# Nanobody replacements against a DUF4258 domain protein

The target was a DUF4258 domain-containing protein from Clostridiaceae. The site comprised a loop and the neighbouring helices, with a mixture of acidic and hydrophobic side chains.

Target sequence: MIEQLAEKMIRKKINEGDFDVTEHAMARMTERKIDFNKVLDCIIKGKTVEFQTDRRINDIKVLFQEATDKKPEIYTVVAALDTPLIITVCRTKEEVWECIDNVLQRRERYKR

Starting nanobody: AVQLQASGGGFVQPGGSLRLSCAASGFDIRYYGMGWFRQAPGKEREFVSAISKTGKTKYYADSVKGRFTISRDNSKNTVYLQMNSLRAEDTATYYCAASPGSSSRSESAYWYWGQGTQVTVSS

Modelled complex:
């Protein structure tokens, strides 16, 4: 699927240093006291939990949860551009996300 | 602990050369754009040069173009600034810095800063 190809491309290019970070994402990391190394680990070692696709404009975003043996506390949103773009970093909210087998799943009333 | 250690400064005559090094510890520079800034006594800190995460894009202040060359060696976790044809106005403390974003001329984009190394150009 095109989404699975986007995920693989993002992980490869992030690991090679071939990516950008938005000013918004940098501001979110500062506000929420999230270390950039946790964001990198989230993408490189974490699990994909959601794709946000708009085929009309070829916009694919991939959400990666942090790699952890415990309940994931952050996820990172990355746009699947030729140079992948880290768009934002979020702390998980239990009212929006539930955790099943250490994988975040968006609750029904918040599905897009 | 995150640290950037700048070295290689010193005294040099006009027209001389110096090579600055910036060794990173506590993080992998592969994931960071790197930059050099400088501050002379009584002046604002100013941009000197920056290099992208992959090394493919390099930026220079107009005052140093053609004389300074930025480079990186990710296997040594180190960034360099080769300074040639030095002038008295290049006298300053030189700081290296790291940014998770793209390489930038703006110092506000840089999250980690070195302690600096002194360059003095005098007859």
């Amino acid at each position: 699927m095109i989404e699975q190809l986007a995920e693989k491309m993002i992980r490869k290019k992030i690991n090679e240093g071939d990516f950008d970070v938005t000013e918004h994402a940098m501001a979110r990391m500062t506000e929420r006291k999230i270390d950039f190394n946790k964001v990198l680990d989230c993408i490189i070692k974490g699990k994909t939990v959601e794709f946000q696709t708009d085929r009309r404009i070829n916009d694919i975003k991939v959400l990666f949860q942090e790699a952890t043996d415990k309940k994931p506390e952050i996820y990172t949103v990355v746009a699947a551009l030729d140079t992948p773009l880290i768009i934002t970093v979020c702390r998980t909210k239990e009212e929006v996300w539930e955790c099943i087998d250490n994988v975040l799943q968006r609750r029904e009333r918040y599905k897009r | 602990a995150v640290q950037l250690q700048a070295s290689g400064g010193g005294f040099v005559q006009p027209g001389g050369s110096l090579r600055l090094s910036c060794a990173a510890s506590g993080f992998d520079i592969r994931y960071y754009g790197m930059g050099w800034f400088r501050q002379a006594p009584g002046k604002e800190r100013e941009f000197v040069s920056a290099i992208s995460k992959t090394g493919k894009t390099k930026y220079y202040a107009d005052s140093v173009k053609g004389r300074f060359t930025i480079s990186r060696d990710n296997s040594k976790n180190t960034v360099y600034l080769q300074m040639n044809s030095l002038r008295a106005e290049d006298t300053a403390t030189y700081y290296c810095a790291a940014s998770p974003g793209s390489s930038s001329r703006s110092e506000s984009a840089y999250w980690y800063w070195g302690q600096g190394t002194q360059v003095t150009v005098s007859s």

Numbering runs sequentially along each chain, without an antibody scheme. The nanobody met the target with all three of its binding loops, CDR1, CDR2 and CDR3. Each mutant was made from and compared with the parent, meaning the best design up to that point, initially the starting nanobody. All structures, and all gains, losses and neutral effects, were computed rather than measured.

## Proline 100 to tryptophan

Pro100, in CDR3, rested against the target's Phe36. For binding to the target, its replacement by tryptophan was predicted to be very harmful. The mutant could not be placed reliably, so the reason is an inference: the indole may have been too large, and the loop lost proline's backbone restraint.

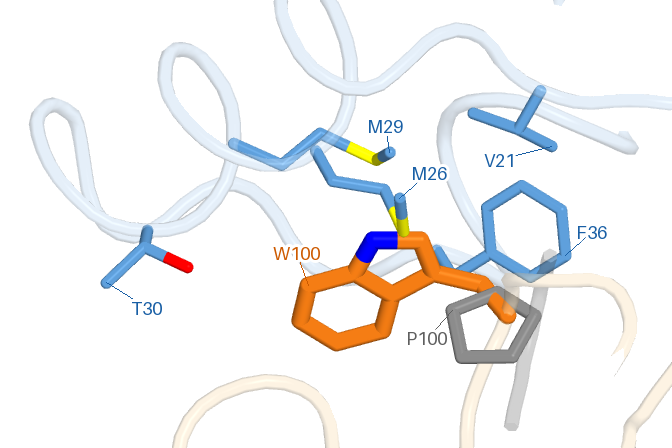
Proline 100 to tryptophan, with the old side chain gray, the new one orange and target residues, including Met26, Met29 and Phe36, blue. These views use one predicted model apiece and draw its polar contacts as dashes; a bond that most other predictions lack is treated as absent in the text.

## Lysine 53 to tryptophan

Lys53, in CDR2, lay along the target's Gly17 and Phe19. Following its replacement by tryptophan, predicted binding was greatly reduced. No dependable complex emerged. A rigid ring system probably could not follow the target loop as a flexible lysine did.

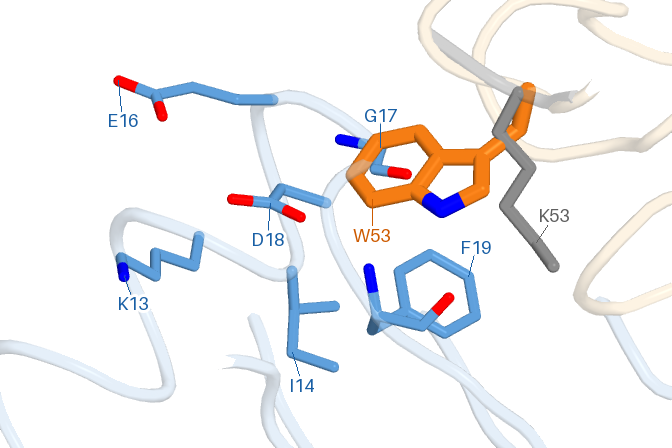
Lysine 53 to tryptophan, laid onto the parent's pose, near target Gly17, Asp18 and Phe19.

## Arginine 30 to histidine

Arg30, in CDR1, hydrogen-bonded to the backbone of target Asn15 and touched Glu16. With histidine there, modelled binding stayed about level, and the parent was retained. His30 hydrogen-bonded to the target backbone at Asn15, Glu16 and Gly17 and lay against the latter two, apparently making up for the arginine.

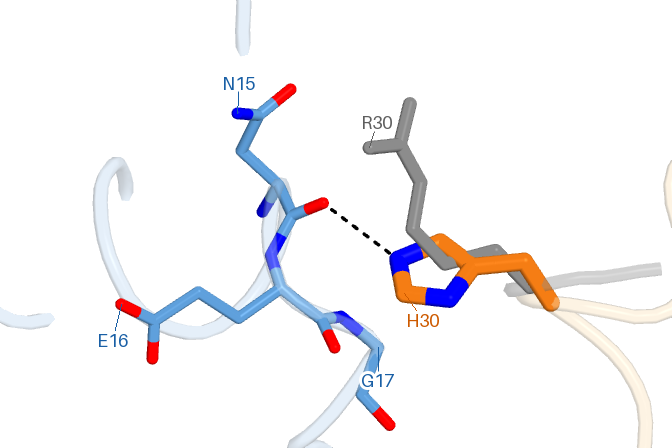
Arginine 30 to histidine beside target Asn15, Glu16 and Gly17.

## Lysine 53 to methionine

This mutant put methionine in place of the lysine that contacted target Gly17 and Phe19. The replacement was computed to be highly detrimental to binding, and left the nanobody's position uncertain. Because methionine is similarly long and flexible, the loss suggested that lysine's charged amine mattered as well as its shape.

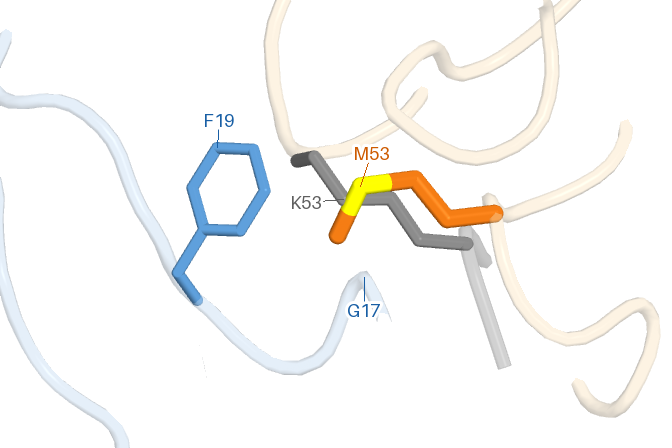
Lysine 53 to methionine with target Gly17 and Phe19.

## Tyrosine 32 to threonine

Tyr32, in CDR1, leaned on the target's Phe36. After the change to threonine, expected binding was sharply reduced, with no trustworthy arrangement of the two chains. A short, branched side chain presumably could not reach the phenyl ring.

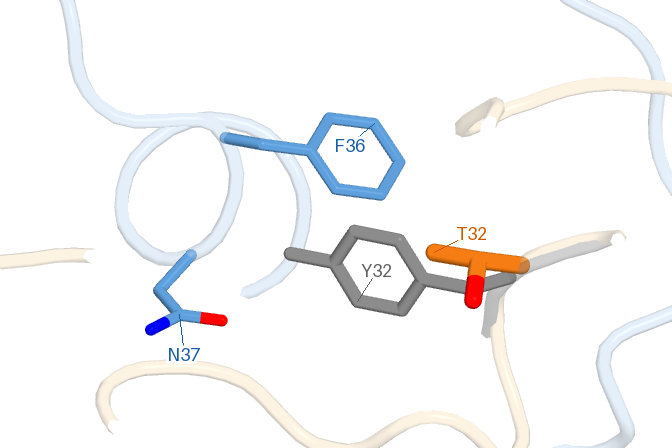
Tyrosine 32 to threonine near target Phe36 and Asn37.

## Glycine 101 to phenylalanine

Gly101, in CDR3, only grazed the target's Val21 and Met26. Given phenylalanine here, predicted binding dropped steeply. The model offered no reliable contacts to inspect, but a stiff, nonpolar ring may have been a poor match for a space bordered by target backbone and the acidic Glu23.

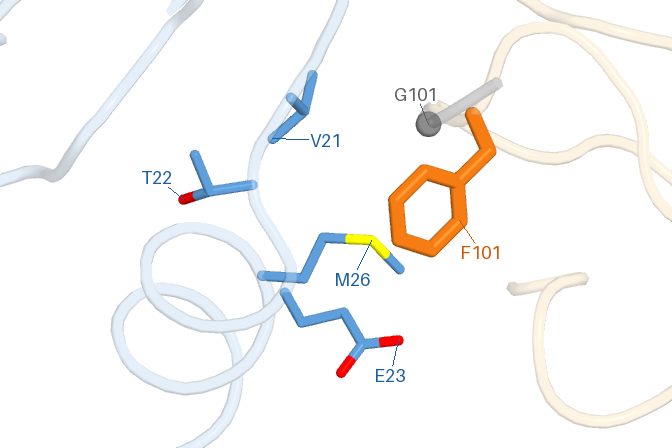
Glycine 101 to phenylalanine with target Val21, Thr22, Glu23 and Met26.

## Tyrosine 31 to proline

Tyr31, in CDR1, nestled among the target's Asn15, Phe19 and Leu40. For modelled binding, replacing it with proline was severely damaging, and no convincing complex resulted. Proline removed the aromatic ring and may also have distorted CDR1.

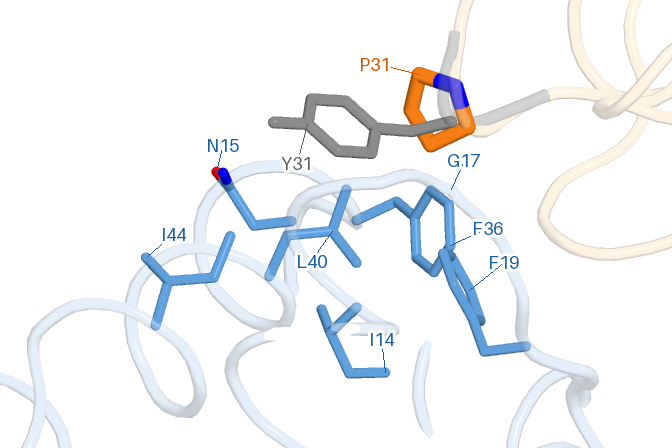
Tyrosine 31 to proline among target Asn15, Phe19 and Leu40.

## Serine 102 to glycine

Ser102, in CDR3, hydrogen-bonded to the target's Asp20. Following its replacement by glycine, computed binding was reduced and the binding geometry became uncertain. Loss of the hydroxyl, together with a looser backbone, was a plausible cause.

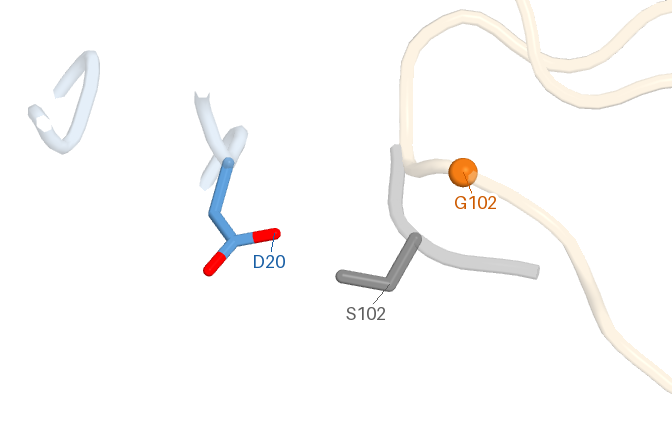
Serine 102 to glycine opposite target Asp20.

## Arginine 30 to glutamine

Glutamine replaced the arginine that met the target's Asn15 backbone and Glu16. Predicted binding fell a long way, and the mutant had no well-defined placement. Glutamine can also donate hydrogen bonds, so the contacts did not readily explain this. Perhaps the broader planar groups of arginine and histidine sat better on this helix end.

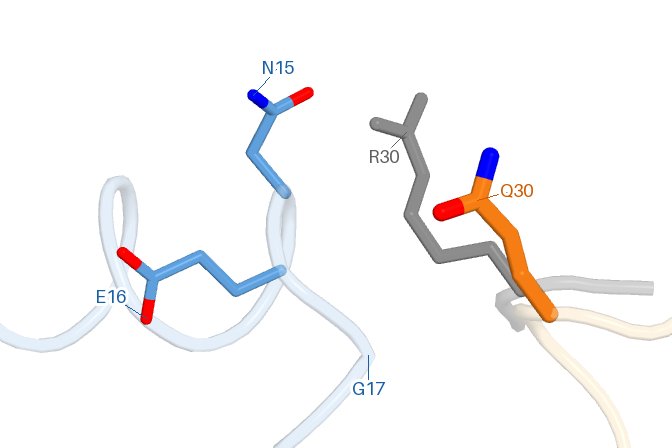
Arginine 30 to glutamine alongside target Asn15, Glu16 and Gly17.

## Tyrosine 31 to valine

Here valine took the place of the tyrosine lodged against target Asn15, Phe19 and Leu40. The replacement was predicted to be strongly unfavorable for binding and gave no credible structure. Taken with the proline result, it suggested that a small hydrophobic residue could not fill the ring's space.

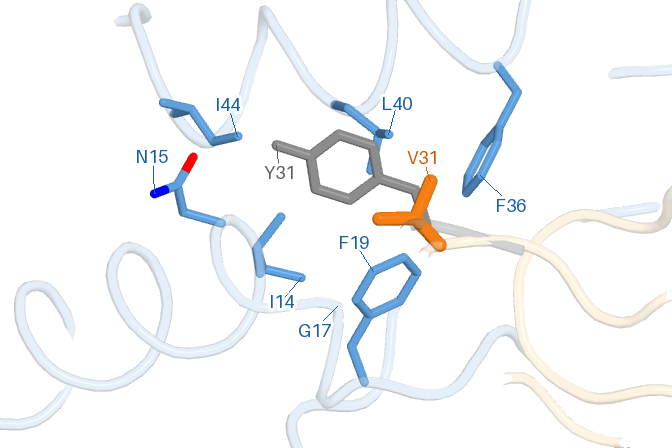
Tyrosine 31 to valine facing target Asn15, Phe19 and Leu40.

## Proline 100 to valine

The proline next to target Phe36 became valine. Following this replacement, expected binding was weakened, and the interface could not be modelled with confidence. Valine is close to proline in size, which pointed to the ring's shape or backbone restraint as the useful feature.

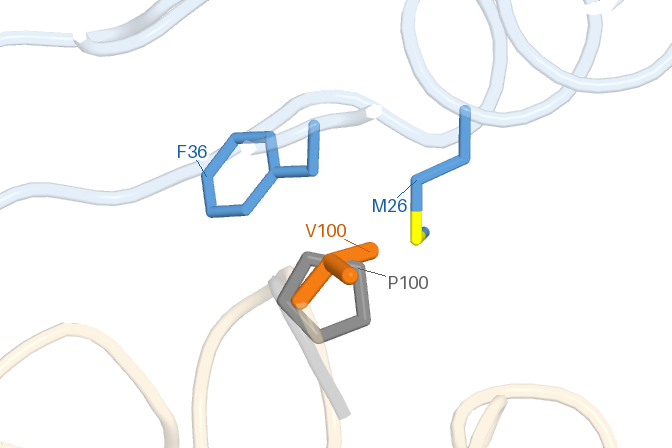
Proline 100 to valine near target Met26 and Phe36.

## Proline 100 to methionine

Methionine was substituted for the same proline, the neighbour of target Phe36. Computed binding dropped, again without a dependable placement. Neither a flexible, a branched nor an aromatic side chain had matched proline, consistent with a role in shaping CDR3.

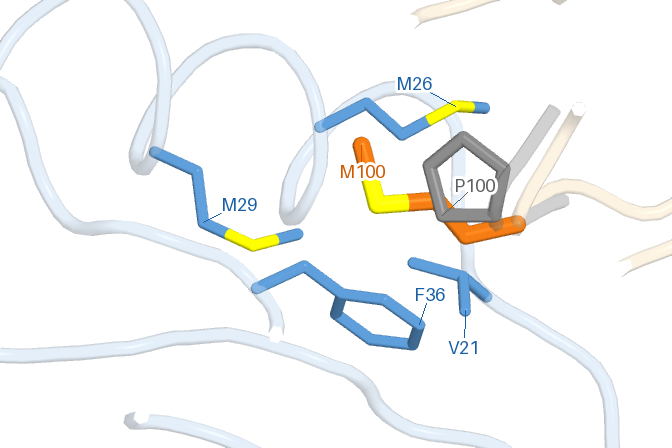
Proline 100 to methionine with target Val21, Met26, Met29 and Phe36.

## Alanine 109 to glutamine

Ala109, in CDR3, had no persistent contact with the target. For predicted binding, its replacement by glutamine was beneficial, and this mutant became the parent. Gln109 lay against the target's Glu23. The longer, polar side chain probably spanned a gap that alanine could not, while suiting an acidic neighbour.

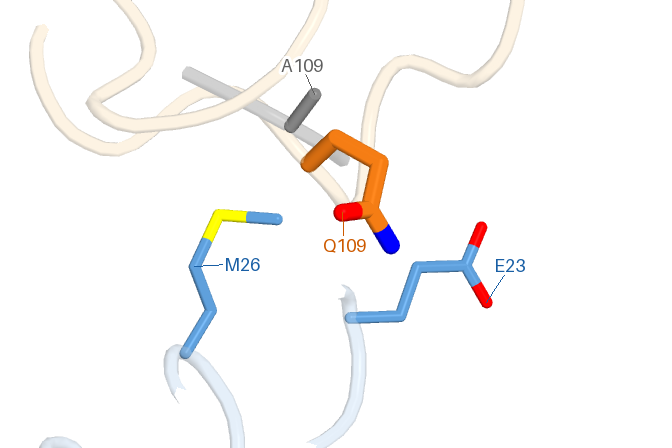
Alanine 109 to glutamine near target Glu23 and Met26.

## Serine 102 to asparagine

In this parent, Ser102 hydrogen-bonded to target Asp20 through both its backbone and its side chain. Following the change to asparagine, modelled binding was enhanced. Asn102 kept the backbone bond, rested on Asp20 and hydrogen-bonded to the backbone of target Phe19. The amide's extra reach likely secured the target loop better than serine did, whereas glycine had offered no side chain. Asn102 was carried forward with Gln109.

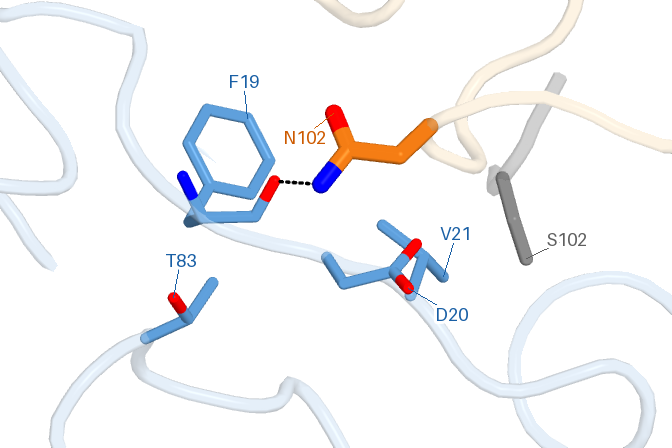
Serine 102 to asparagine with target Phe19, Asp20, Val21 and Thr83.

## Glycine 101 to arginine

Gly101 now made glancing contact with the target's Asp20, Val21 and Met26. Given arginine here, predicted binding rose, and the replacement joined the parent. Arg101 hydrogen-bonded to the backbone of target Val21, stretched across Val21, Glu23 and Met26, and formed a salt bridge with Glu23. Elsewhere, binder Lys53 gained a salt bridge with target Asp20, and binder Trp111 reached target Phe36.

Flexibility and positive charge probably let arginine use a space that had not suited phenylalanine, although the two were tried in different parents.

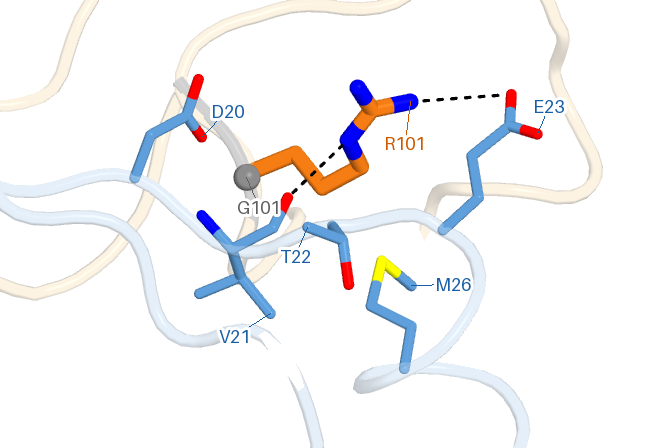
Glycine 101 to arginine beside target Asp20, Val21, Glu23 and Met26.

## Tyrosine 31 to phenylalanine

Tyr31 still sat against target Asn15, Phe19 and Leu40, and phenylalanine removed only its hydroxyl. For computed binding, the replacement was essentially inconsequential, so the parent kept tyrosine. Phe31 touched the same residues, implying that the ring, absent from proline and valine, did the work.

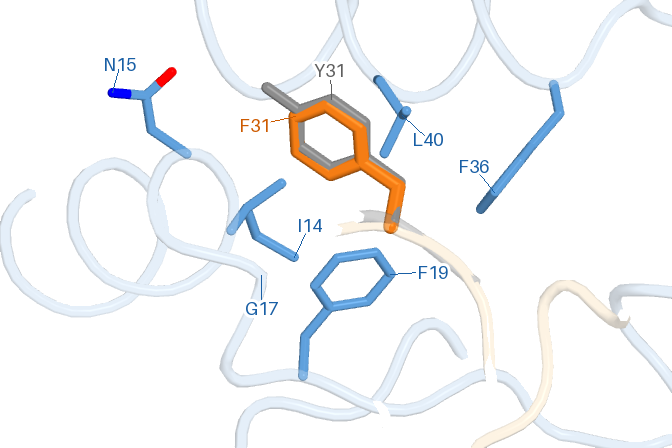
Tyrosine 31 to phenylalanine among target Asn15, Phe19 and Leu40.

## Serine 52 to asparagine

Ser52, in CDR2, made no lasting contact with the target. After its replacement by asparagine, expected binding was practically unaltered, and the parent stood. Asn52 did not engage the target either, which probably explained the indifference. Binder Arg101 picked up a contact with target Thr22, to no evident benefit.

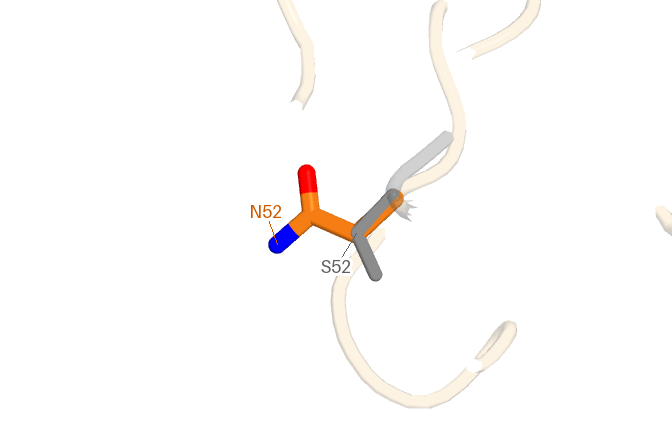
Serine 52 to asparagine, with no target residue near enough to be drawn.

## Tyrosine 32 to alanine

Alanine replaced the tyrosine that bore on target Phe36. Modelled binding dropped, and the mutant was set aside. Ala32 made no consistent target contact, and binder Trp111 also lost touch with Phe36. As with threonine, a short side chain seemed unable to support the aromatic cluster there.

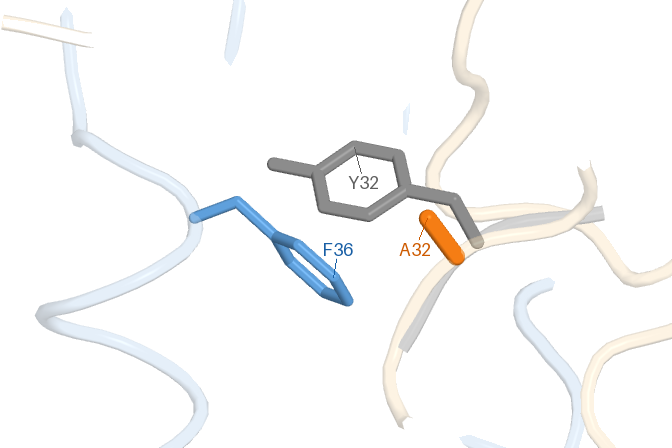
Tyrosine 32 to alanine opposite target Phe36.

## The resulting nanobody and the target's preferences

The best design combined alanine 109 to glutamine, serine 102 to asparagine and glycine 101 to arginine, all in CDR3. It was predicted to bind far better than the starting nanobody, and its interface was modelled with confidence.

Final nanobody: AVQLQASGGGFVQPGGSLRLSCAASGFDIRYYGMGWFRQAPGKEREFVSAISKTGKTKYYADSVKGRFTISRDNSKNTVYLQMNSLRAEDTATYYCAASPRNSSRSESQYWYWGQGTQVTVSS

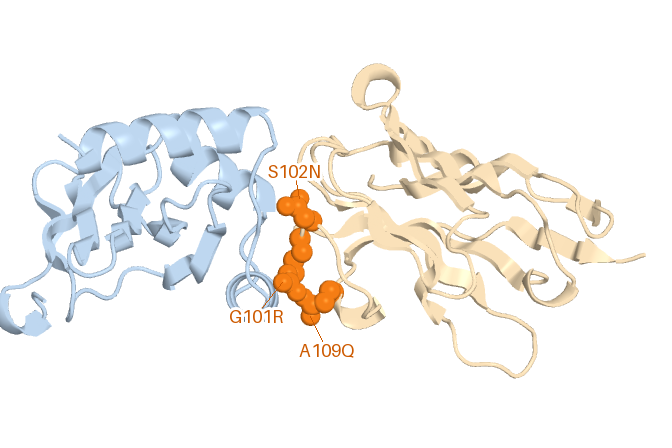
The whole final complex, with the target pale blue, the binder pale orange and side chains that differ from the start as orange spheres.

The predictions favored a binder that covered the target's hydrophobic residues with rings. That meant tyrosine or phenylalanine at binder position 31 against target Phe19 and Leu40, and binder Tyr32 and Pro100 around target Phe36. Binder Trp111 completed this patch over target Met26, Met29 and Phe36, though it was never varied.

Along the target's acidic loop and the helix after it, the predictions favored positive charge and hydrogen bonds to the backbone. Binder Lys53 paired with target Asp20, and binder Arg101 with target Glu23. Asparagine at binder position 102 reached the loop backbone, and glutamine at 109 extended the contact with Glu23. Position 30 accepted arginine or histidine.

The replacements to avoid, on these predictions, were small residues at binder positions 31 and 32, hydrophobic substitutes for Lys53 or Pro100, phenylalanine at 101, glycine at 102 and glutamine at 30. The predicted gains all came from lengthening small CDR3 residues into polar or charged ones while leaving the ring contacts in place.